# Fitting a helical minibinder to a Bacillales TPR repeat protein

A surface that mixes nonpolar rings with exposed backbone poses a chemical problem: a binder must cover the greasy parts without stranding polar groups that would otherwise bond to water. This site on a TPR repeat protein from Bacillales is such a surface, with a short strand running into a loop of prolines, histidines and leucines, flanked by helices.

Target sequence: MRWQTTDVDTYQQSKAYVDTILVPLVPVSLDDEMRSKVAMGEYISLITMEMEKQFRGRLLQLPPLMYPSTESEESIGERLSIWVDEFRTHEVKHVIWLTSDPRLKKLEDVAPGLLLWIPHLPVEHLDPNYRTKTIRDQMQQLLPVVMDEWRKEDGLV

Starting binder, 64 residues: GLEEFLRRFREKYGDEMFEKLKRLLRETYGSEEEGYEMIEANIVIQKIPIDALAEIFANAIRNQ

In silico complex, binder last:
Amino acid sequence: MRWQTTDVDTYQQSKAYVDTILVPLVPVSLDDEMRSKVAMGEYISLITMEMEKQFRGRLLQLPPLMYPSTESEESIGERLSIWVDEFRTHEVKHVIWLTSDPRLKKLEDVAPGLLLWIPHLPVEHLDPNYRTKTIRDQMQQLLPVVMDEWRKEDGLV
Amino acid sequence: GLEEFLRRFREKYGDEMFEKLKRLLRETYGSEEEGYEMIEANIVIQKIPIDALAEIFANAIRNQ
């Protein structure tokens, strides 16, 4: 399911089956790191879209949670907890955070839900067909981790 | 890991492409050092074969 008005009625009627929320985490910088952070966000967006296509019947993709590049990982972790508490009031059993930000790797063991850290690739420069193949191949590497999350009982992670 | 990647990349694509790789790493990741860390992570975490990863970077360079 996408964050679009055309999917809203389907989501509301399918809450028993669409039990997983996917949130991209994207850093924002307006200084000399801007180009690299924009490129990272574009990569995460493409992986997120491919994951939504693959799992459309079970997964709701939300808009990115953006944060300034200077925000501490502790502050970010606290915000993730607030969001998980909100999601769990709505029959959400799984939350997946997707990021390429190296600072957020520390959150893998402490953040609520599943934090997927994926190393960034410069897909913005690839031939269009090669970019599509590269994105699909990287998504395939994530499948076992997502499937393992879904094998867990809700609240028993 | 990283040392083997850099060695194979330079052997296969040559010195000019290797200098372009370093430029791409700076532009994409912010620095060469951050770029090297990202290459290592793609090999170790995403388990991308070295030759496949080298071709991804070579393709990106050729289209700049």

Nothing here is measured; all structures and binding effects are computational predictions. Each mutant is made from the running best and compared with it. Target residues are labelled as such, and all others belong to the binder.

## Helices 2 and 4 along the target loop

Thr28Ala/Glu55Lys is predicted to render the binder less potent at binding the target. In helix 2, Thr28 rests on target Pro122, which the shorter alanine no longer reaches. Lys55 in helix 4 still lies against target Tyr130, but nearby Asn59 loses its hydrogen bonds to target Asp127. Either loss could be responsible.

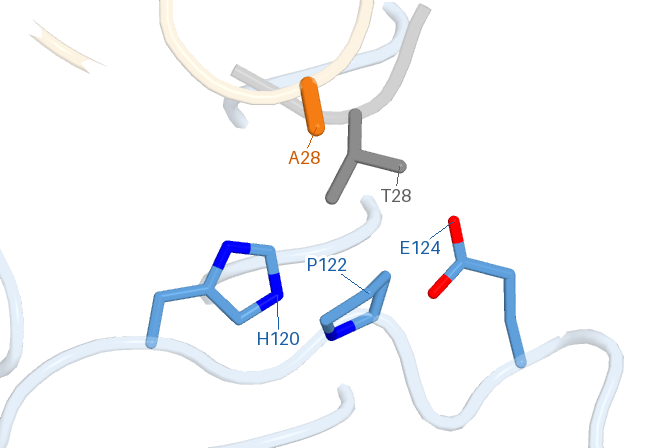
Thr28Ala near target His120, Pro122 and Glu124, with the old side chain gray, the new one orange and target residues blue. The close-ups each come from a single predicted structure, whose polar contacts are dashed; only those that persist from model to model count as bonds in the text.

Flagging Ala41Thr/Ile56Tyr/Gln64Leu — probably far looser than the running best, by prediction. Originally, Ala41 sits against target Trp117 and Pro119, Ile56 meets target Leu126, and Gln64 hydrogen-bonds to target His125. The mutant cannot be placed reliably, so crowding by the larger threonine or tyrosine is only a guess.

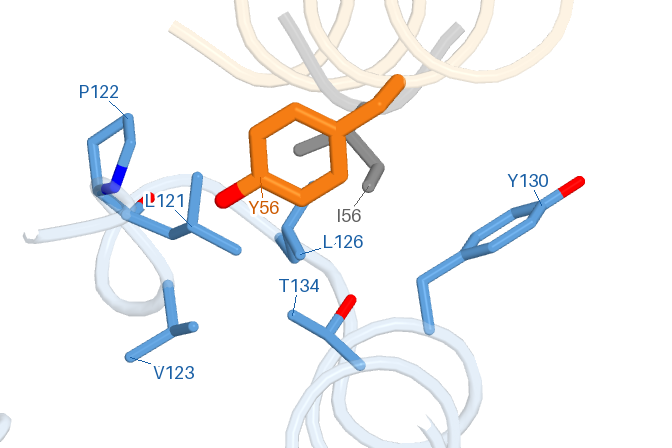
Ile56Tyr with target Leu121, Leu126, Tyr130 and Thr134.

Status of Tyr29Phe/Leu53Phe/Gln64Leu: predicted affinity greatly diminished versus the running best. Phe29 still touches target His120 but lacks the hydroxyl that bonds to its backbone, and Leu64 likewise meets target His125 without a hydrogen bond. Gln46 also loses its bond to target Gln138. New packing between Phe53 and target Leu121 apparently cannot compensate.

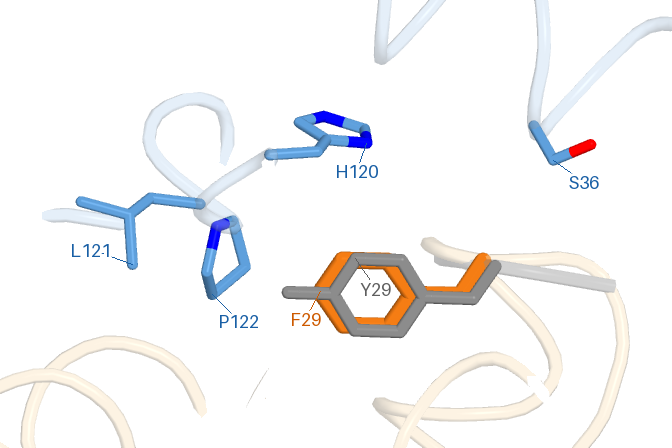
Tyr29Phe with target Ser36, His120, Leu121 and Pro122.

When Thr28Ile/Tyr29Trp/Gly30Asp is introduced into the running best, modelled binding is weakened. Ile28 extends to target His125, and Asp30, in the loop after helix 2, bonds to target Ser36 and forms a salt bridge with target Lys37. However, Asp30 also approaches the negative target Glu33, while Trp29 bonds to the side chain of target His120 in place of its backbone. Repulsion or the lost backbone bond may outweigh the gains.

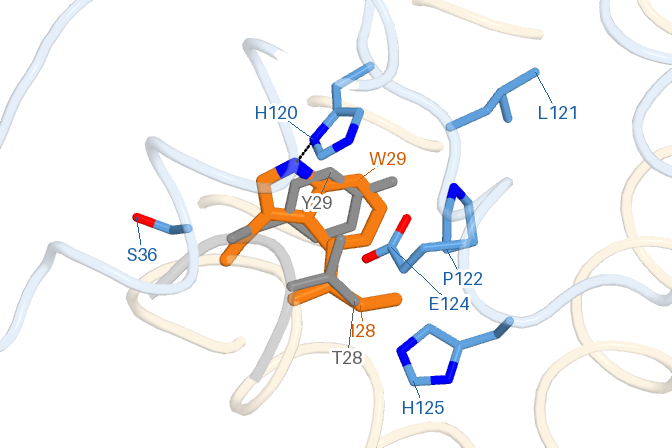
Thr28Ile and Tyr29Trp with target Ser36, His120, Pro122 and His125.

## Helix 3, the target strand and their surroundings

Gly30Thr/Ala41Val/Asn42Met renders the binder much less potent in the prediction. Thr30 touches target Glu33, while Val41 keeps target Trp117 but loses target Pro119. Met42 covers target Pro119 and Leu121 as asparagine does, without its bond to the target His120 backbone. Ile45 and Gln46 also lose strand contacts, suggesting that added bulk unseats helix 3.

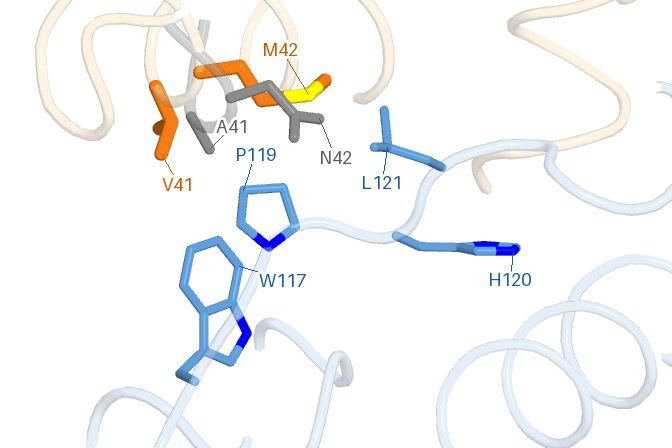
Asn42Met and Ala41Val with target Trp117, Pro119, His120 and Leu121.

Flagging Gln46Met/Asn59His — probably tighter than the running best, as computed. At the end of helix 3, Met46 gives up a hydrogen bond to target Gln138 but nestles among target Ile118, Pro119, Gln138 and Leu142, a largely nonpolar patch suited to a flexible hydrophobic chain. His59 stays against target Leu126 and Tyr130 and leans on target Asp127, bonding to its side chain but no longer its backbone. Asn42 loses its bond to target His120. Neither change can be credited alone, and both are carried forward.

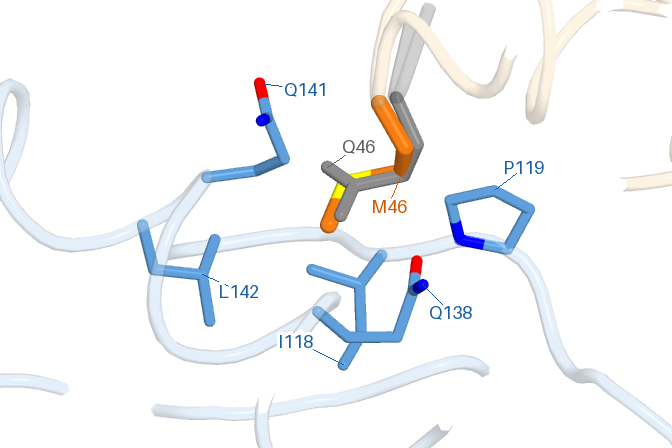
Gln46Met with target Ile118, Pro119, Gln138 and Leu142.

Status of Glu27Lys/Asn42Asp/Glu55Gln: computed affinity diminished versus the running best. Lys27 brings a positive charge near target Arg35. Asp42 loses target Leu121 and sets a carboxylate against target Pro119, where shedding water is probably costly. Position 55 only grazes target Tyr130 before and after.

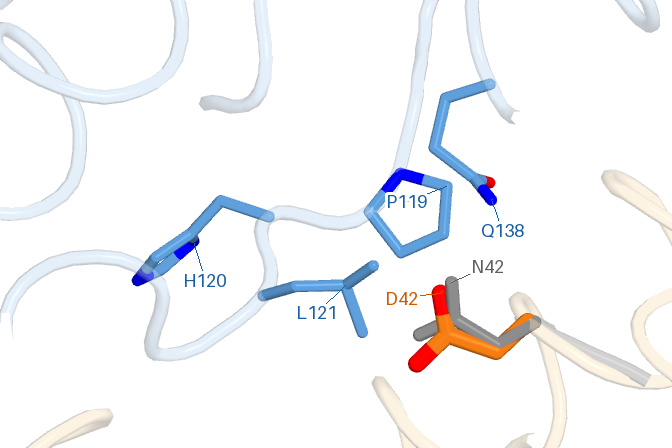
Asn42Asp with target Pro119, His120, Leu121 and Gln138.

When Ile45Leu/Asn63Tyr is introduced, predicted binding is greatly weakened. Leu45 preserves the contact with target Trp117. Near the end of helix 4, Asn63 hydrogen-bonds to the target His125 backbone and to target Asp127, whereas tyrosine merely brushes them. That makes position 63 the likelier cause.

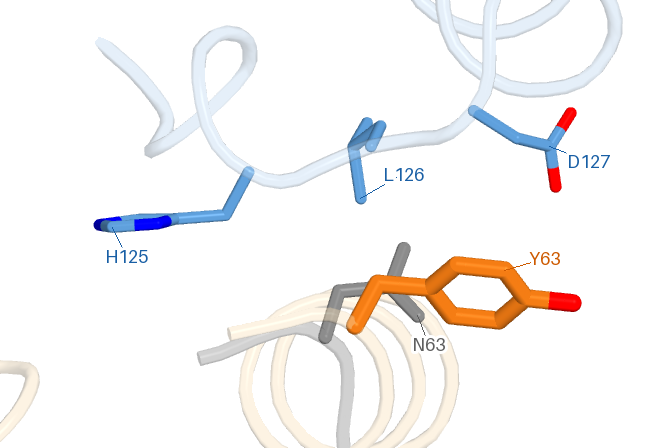
Asn63Tyr with target His125, Leu126 and Asp127.

Ile45Trp/Phe57Ser is expected to render the binder far less potent. Trp45 bonds to the backbone of target Trp117 and reaches target Val145, but gives up isoleucine's packing against that tryptophan. Ser57 abandons target Pro122, which the phenylalanine ring covers, and Asn63 loses its bond to target Asp127. The lost nonpolar cover plausibly costs more than the new contacts return.

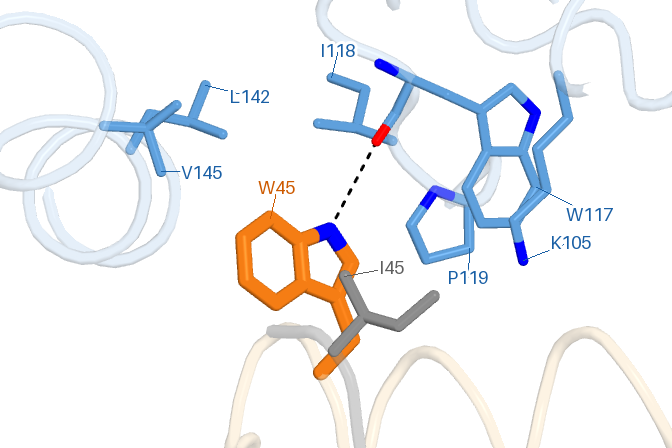
Ile45Trp with target Trp117, Pro119, Leu142 and Val145.

## The nonpolar faces of the helices

Flagging Thr28Leu/Lys47His/Ile56Asn — probably much looser than the running best, as modelled. Beforehand, Thr28 meets target Pro122, Lys47 skims target Gln141, and Ile56 lies on target Leu126. No trustworthy arrangement emerges for the mutant, though a polar asparagine would be a poor partner for that leucine.

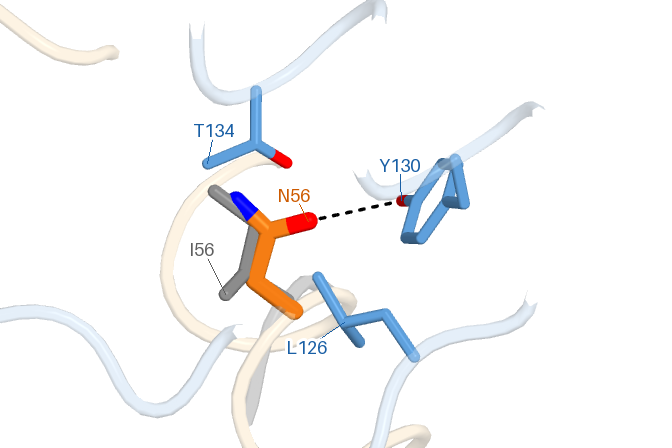
Ile56Asn with target Leu126, Tyr130 and Thr134.

Status of Ala52Pro/Phe57Arg: predicted affinity sharply diminished. Ala52 hardly reaches target Tyr130, but proline could disturb helix 4, and arginine puts a charge where Phe57 covers target Pro122. Both explanations rest on general chemistry, since the mutant's placement is uncertain.

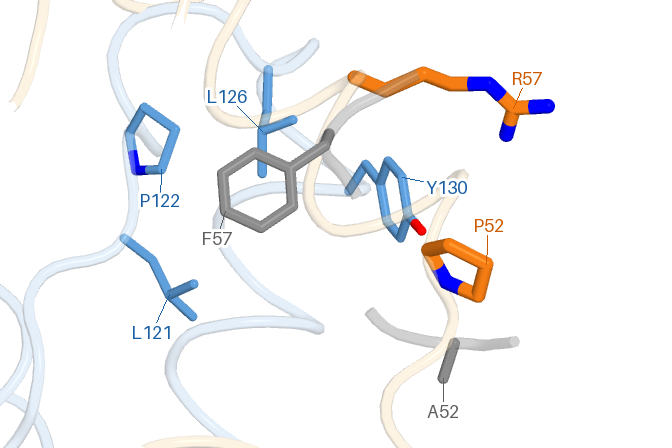
Phe57Arg and Ala52Pro, laid onto the earlier design's pose, with target Leu121, Pro122, Leu126 and Tyr130.

When Asn42Phe/Met46Pro enters the running best, computed binding is severely weakened. Again the new contacts cannot be read reliably. Phenylalanine may be too large for the space Asn42 occupies beside target Pro119 and Leu121, while proline lacks methionine's reach toward target Leu142 and may distort helix 3.

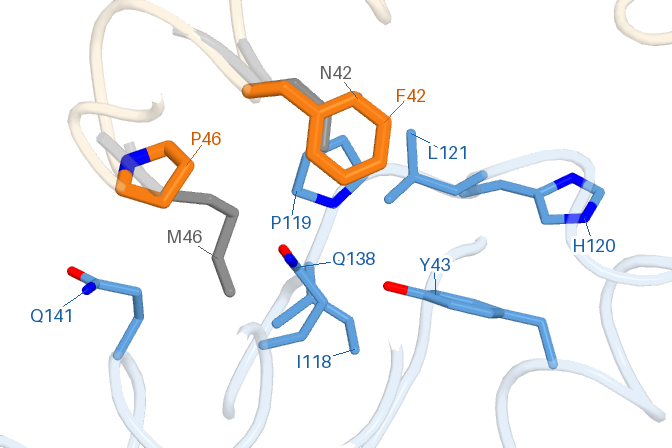
Met46Pro and Asn42Phe, laid onto the earlier design's pose, with target Ile118, Pro119, Leu121 and Gln138.

Ala60Leu/Gln64Phe is predicted to render the binder much less potent. Ala60 touches target His125, and leucine adds target Pro122 and Leu126. In exchange, Ile56 and His59 lose target Leu126, Phe57 shifts off target Pro122, and the terminal Phe64 scarcely keeps glutamine's contact with target His125. The larger residue at 60 seems to displace its neighbours.

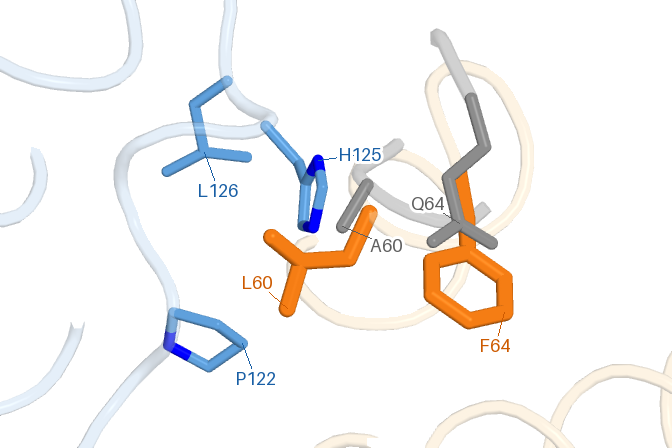
Ala60Leu and Gln64Phe with target Pro122, His125 and Leu126.

Flagging Leu24Phe/Met38Ser — probably looser than the running best, by prediction. Phe24 in helix 2 meets target Pro122 and His125 more fully than leucine does. In helix 3, however, serine is too short to replace methionine against target Trp117 and Pro119, which may be the larger effect. Asn63 also loses its bond to target Asp127.

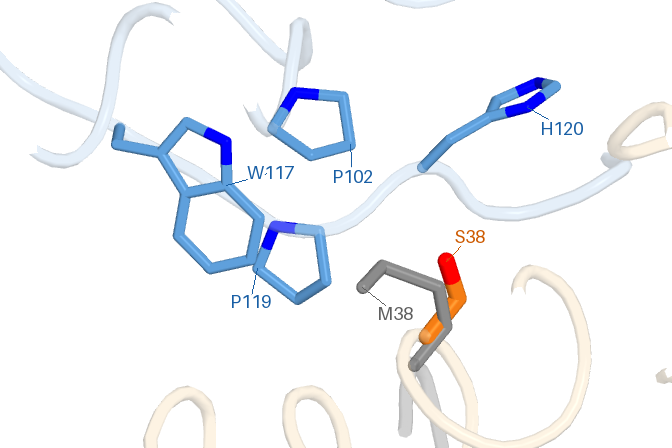
Met38Ser with target Pro102, Trp117, Pro119 and His120.

Status of Met38Phe/Met46Phe/Glu55Met: modelled affinity greatly diminished. Both original methionines lie along the target strand and meet target Pro119, while Glu55 is peripheral. Rigid rings may not fit where flexible chains do, but there is no dependable structure to confirm this.

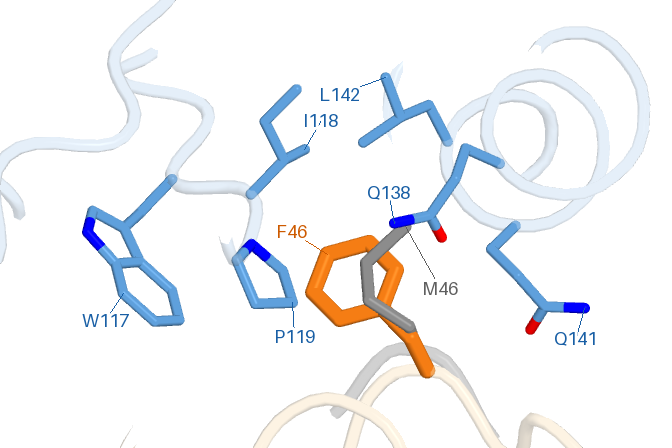
Met46Phe with target Ile118, Pro119, Gln138 and Leu142.

## Polar groups along the target loop

When Phe57Leu/Asn63Gln is introduced, expected binding is weakened. Leu57 still covers target Pro122. Gln63, one methylene longer than asparagine, rests on target His125 without bonding to its backbone or to target Asp127, and His59 loses its bond to that aspartate too. The reach of the amide appears to matter.

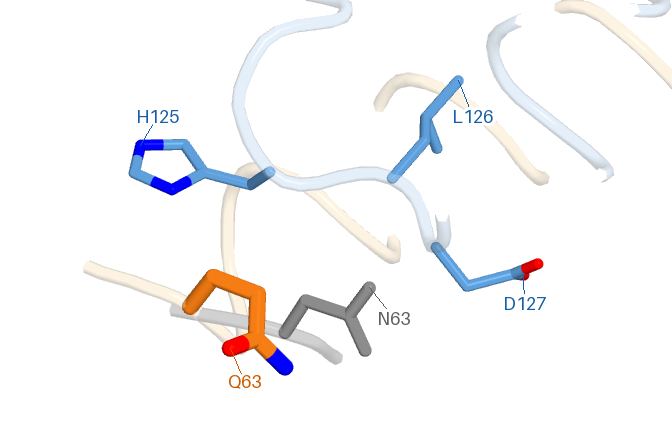
Asn63Gln with target His125, Leu126 and Asp127.

Ile48Val/His59Gln renders the binder neither more nor less potent, as far as the prediction can tell. Val48, in the loop after helix 3, largely withdraws from target Gln138. Gln59 keeps target Leu126 and Tyr130 and bonds to the backbone of target Asp127 instead of its side chain. Asn63 loses its bond to that aspartate, while the Ala52 backbone gains one to target Tyr130. The trades seem to cancel, and neither change is kept.

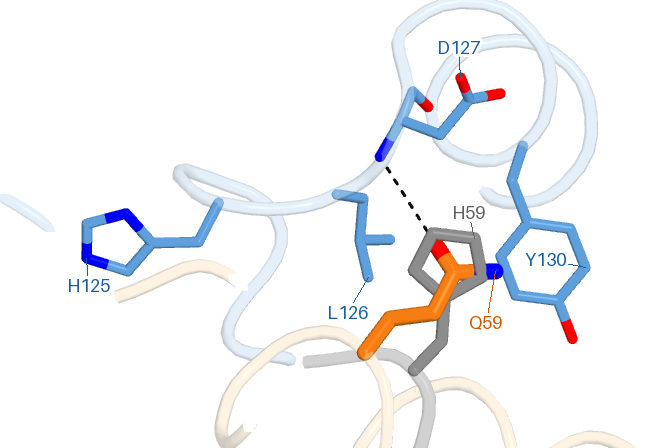
His59Gln with target His125, Leu126, Asp127 and Tyr130.

Flagging Glu34Arg/Tyr36Lys/Asn42Gln — probably tighter than the running best, as computed. Gln42 retains the packing against target Pro119 and Leu121, and its longer amide bonds to the target Pro119 backbone and to target Gln138. Where Glu34 makes no lasting contact, Arg34 forms a salt bridge with target Glu33, although it also nears the positive target Lys37. Position 36 stays off the interface. Gln42 and Arg34 are both plausible contributors, and all three changes are kept.

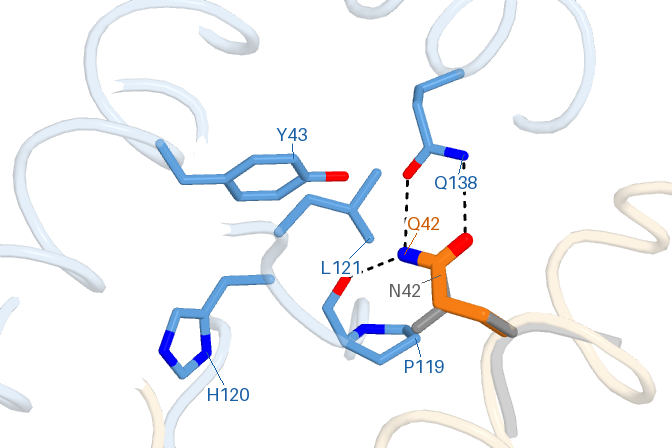
Asn42Gln with target Tyr43, Pro119, Leu121 and Gln138.

## The whole interface

The best design overall carries Glu34Arg/Tyr36Lys/Asn42Gln/Gln46Met/Asn59His. It is predicted to bind far better than the start, and its interface is modelled with confidence.

Final sequence: GLEEFLRRFREKYGDEMFEKLKRLLRETYGSEERGKEMIEAQIVIMKIPIDALAEIFAHAIRNQ

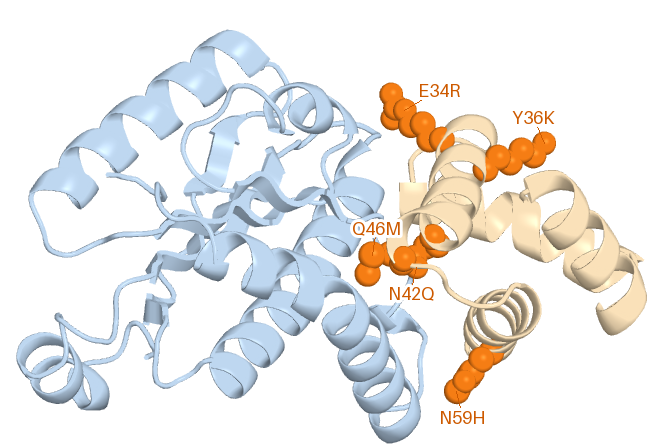
The final complex, with the target pale blue, the binder pale orange and side chains that differ from the start as orange spheres.

Because every mutant combines changes, preferences at single positions are inferences. Along the target strand, the predictions favor flexible or compact nonpolar side chains: Met38, Ala41 and Ile45 around target Trp117, and Met46 against target Ile118 and Leu142. On the target loop, they favor Thr28 and Phe57 at target Pro122, Ile56 at target Leu126, and a small Ala60 that leaves its neighbours room.

They also favor polar groups of matching reach: the Tyr29 hydroxyl for the target His120 backbone, Gln42 between target Pro119 and Gln138, and the shorter Asn63 for the target His125 backbone. Position 59 appears to accept histidine or glutamine as a partner for target Asp127, and Arg34 complements target Glu33.

The predictions disfavor added bulk at 41 and 60, polar replacements at 38, 56 and 57, aromatic rings in place of the methionines, nonpolar or acidic residues at 42, prolines in the helices, and new like charges beside target Glu33 or Arg35. Above all, they favor designs that extend the packing while keeping the target's exposed backbone paired.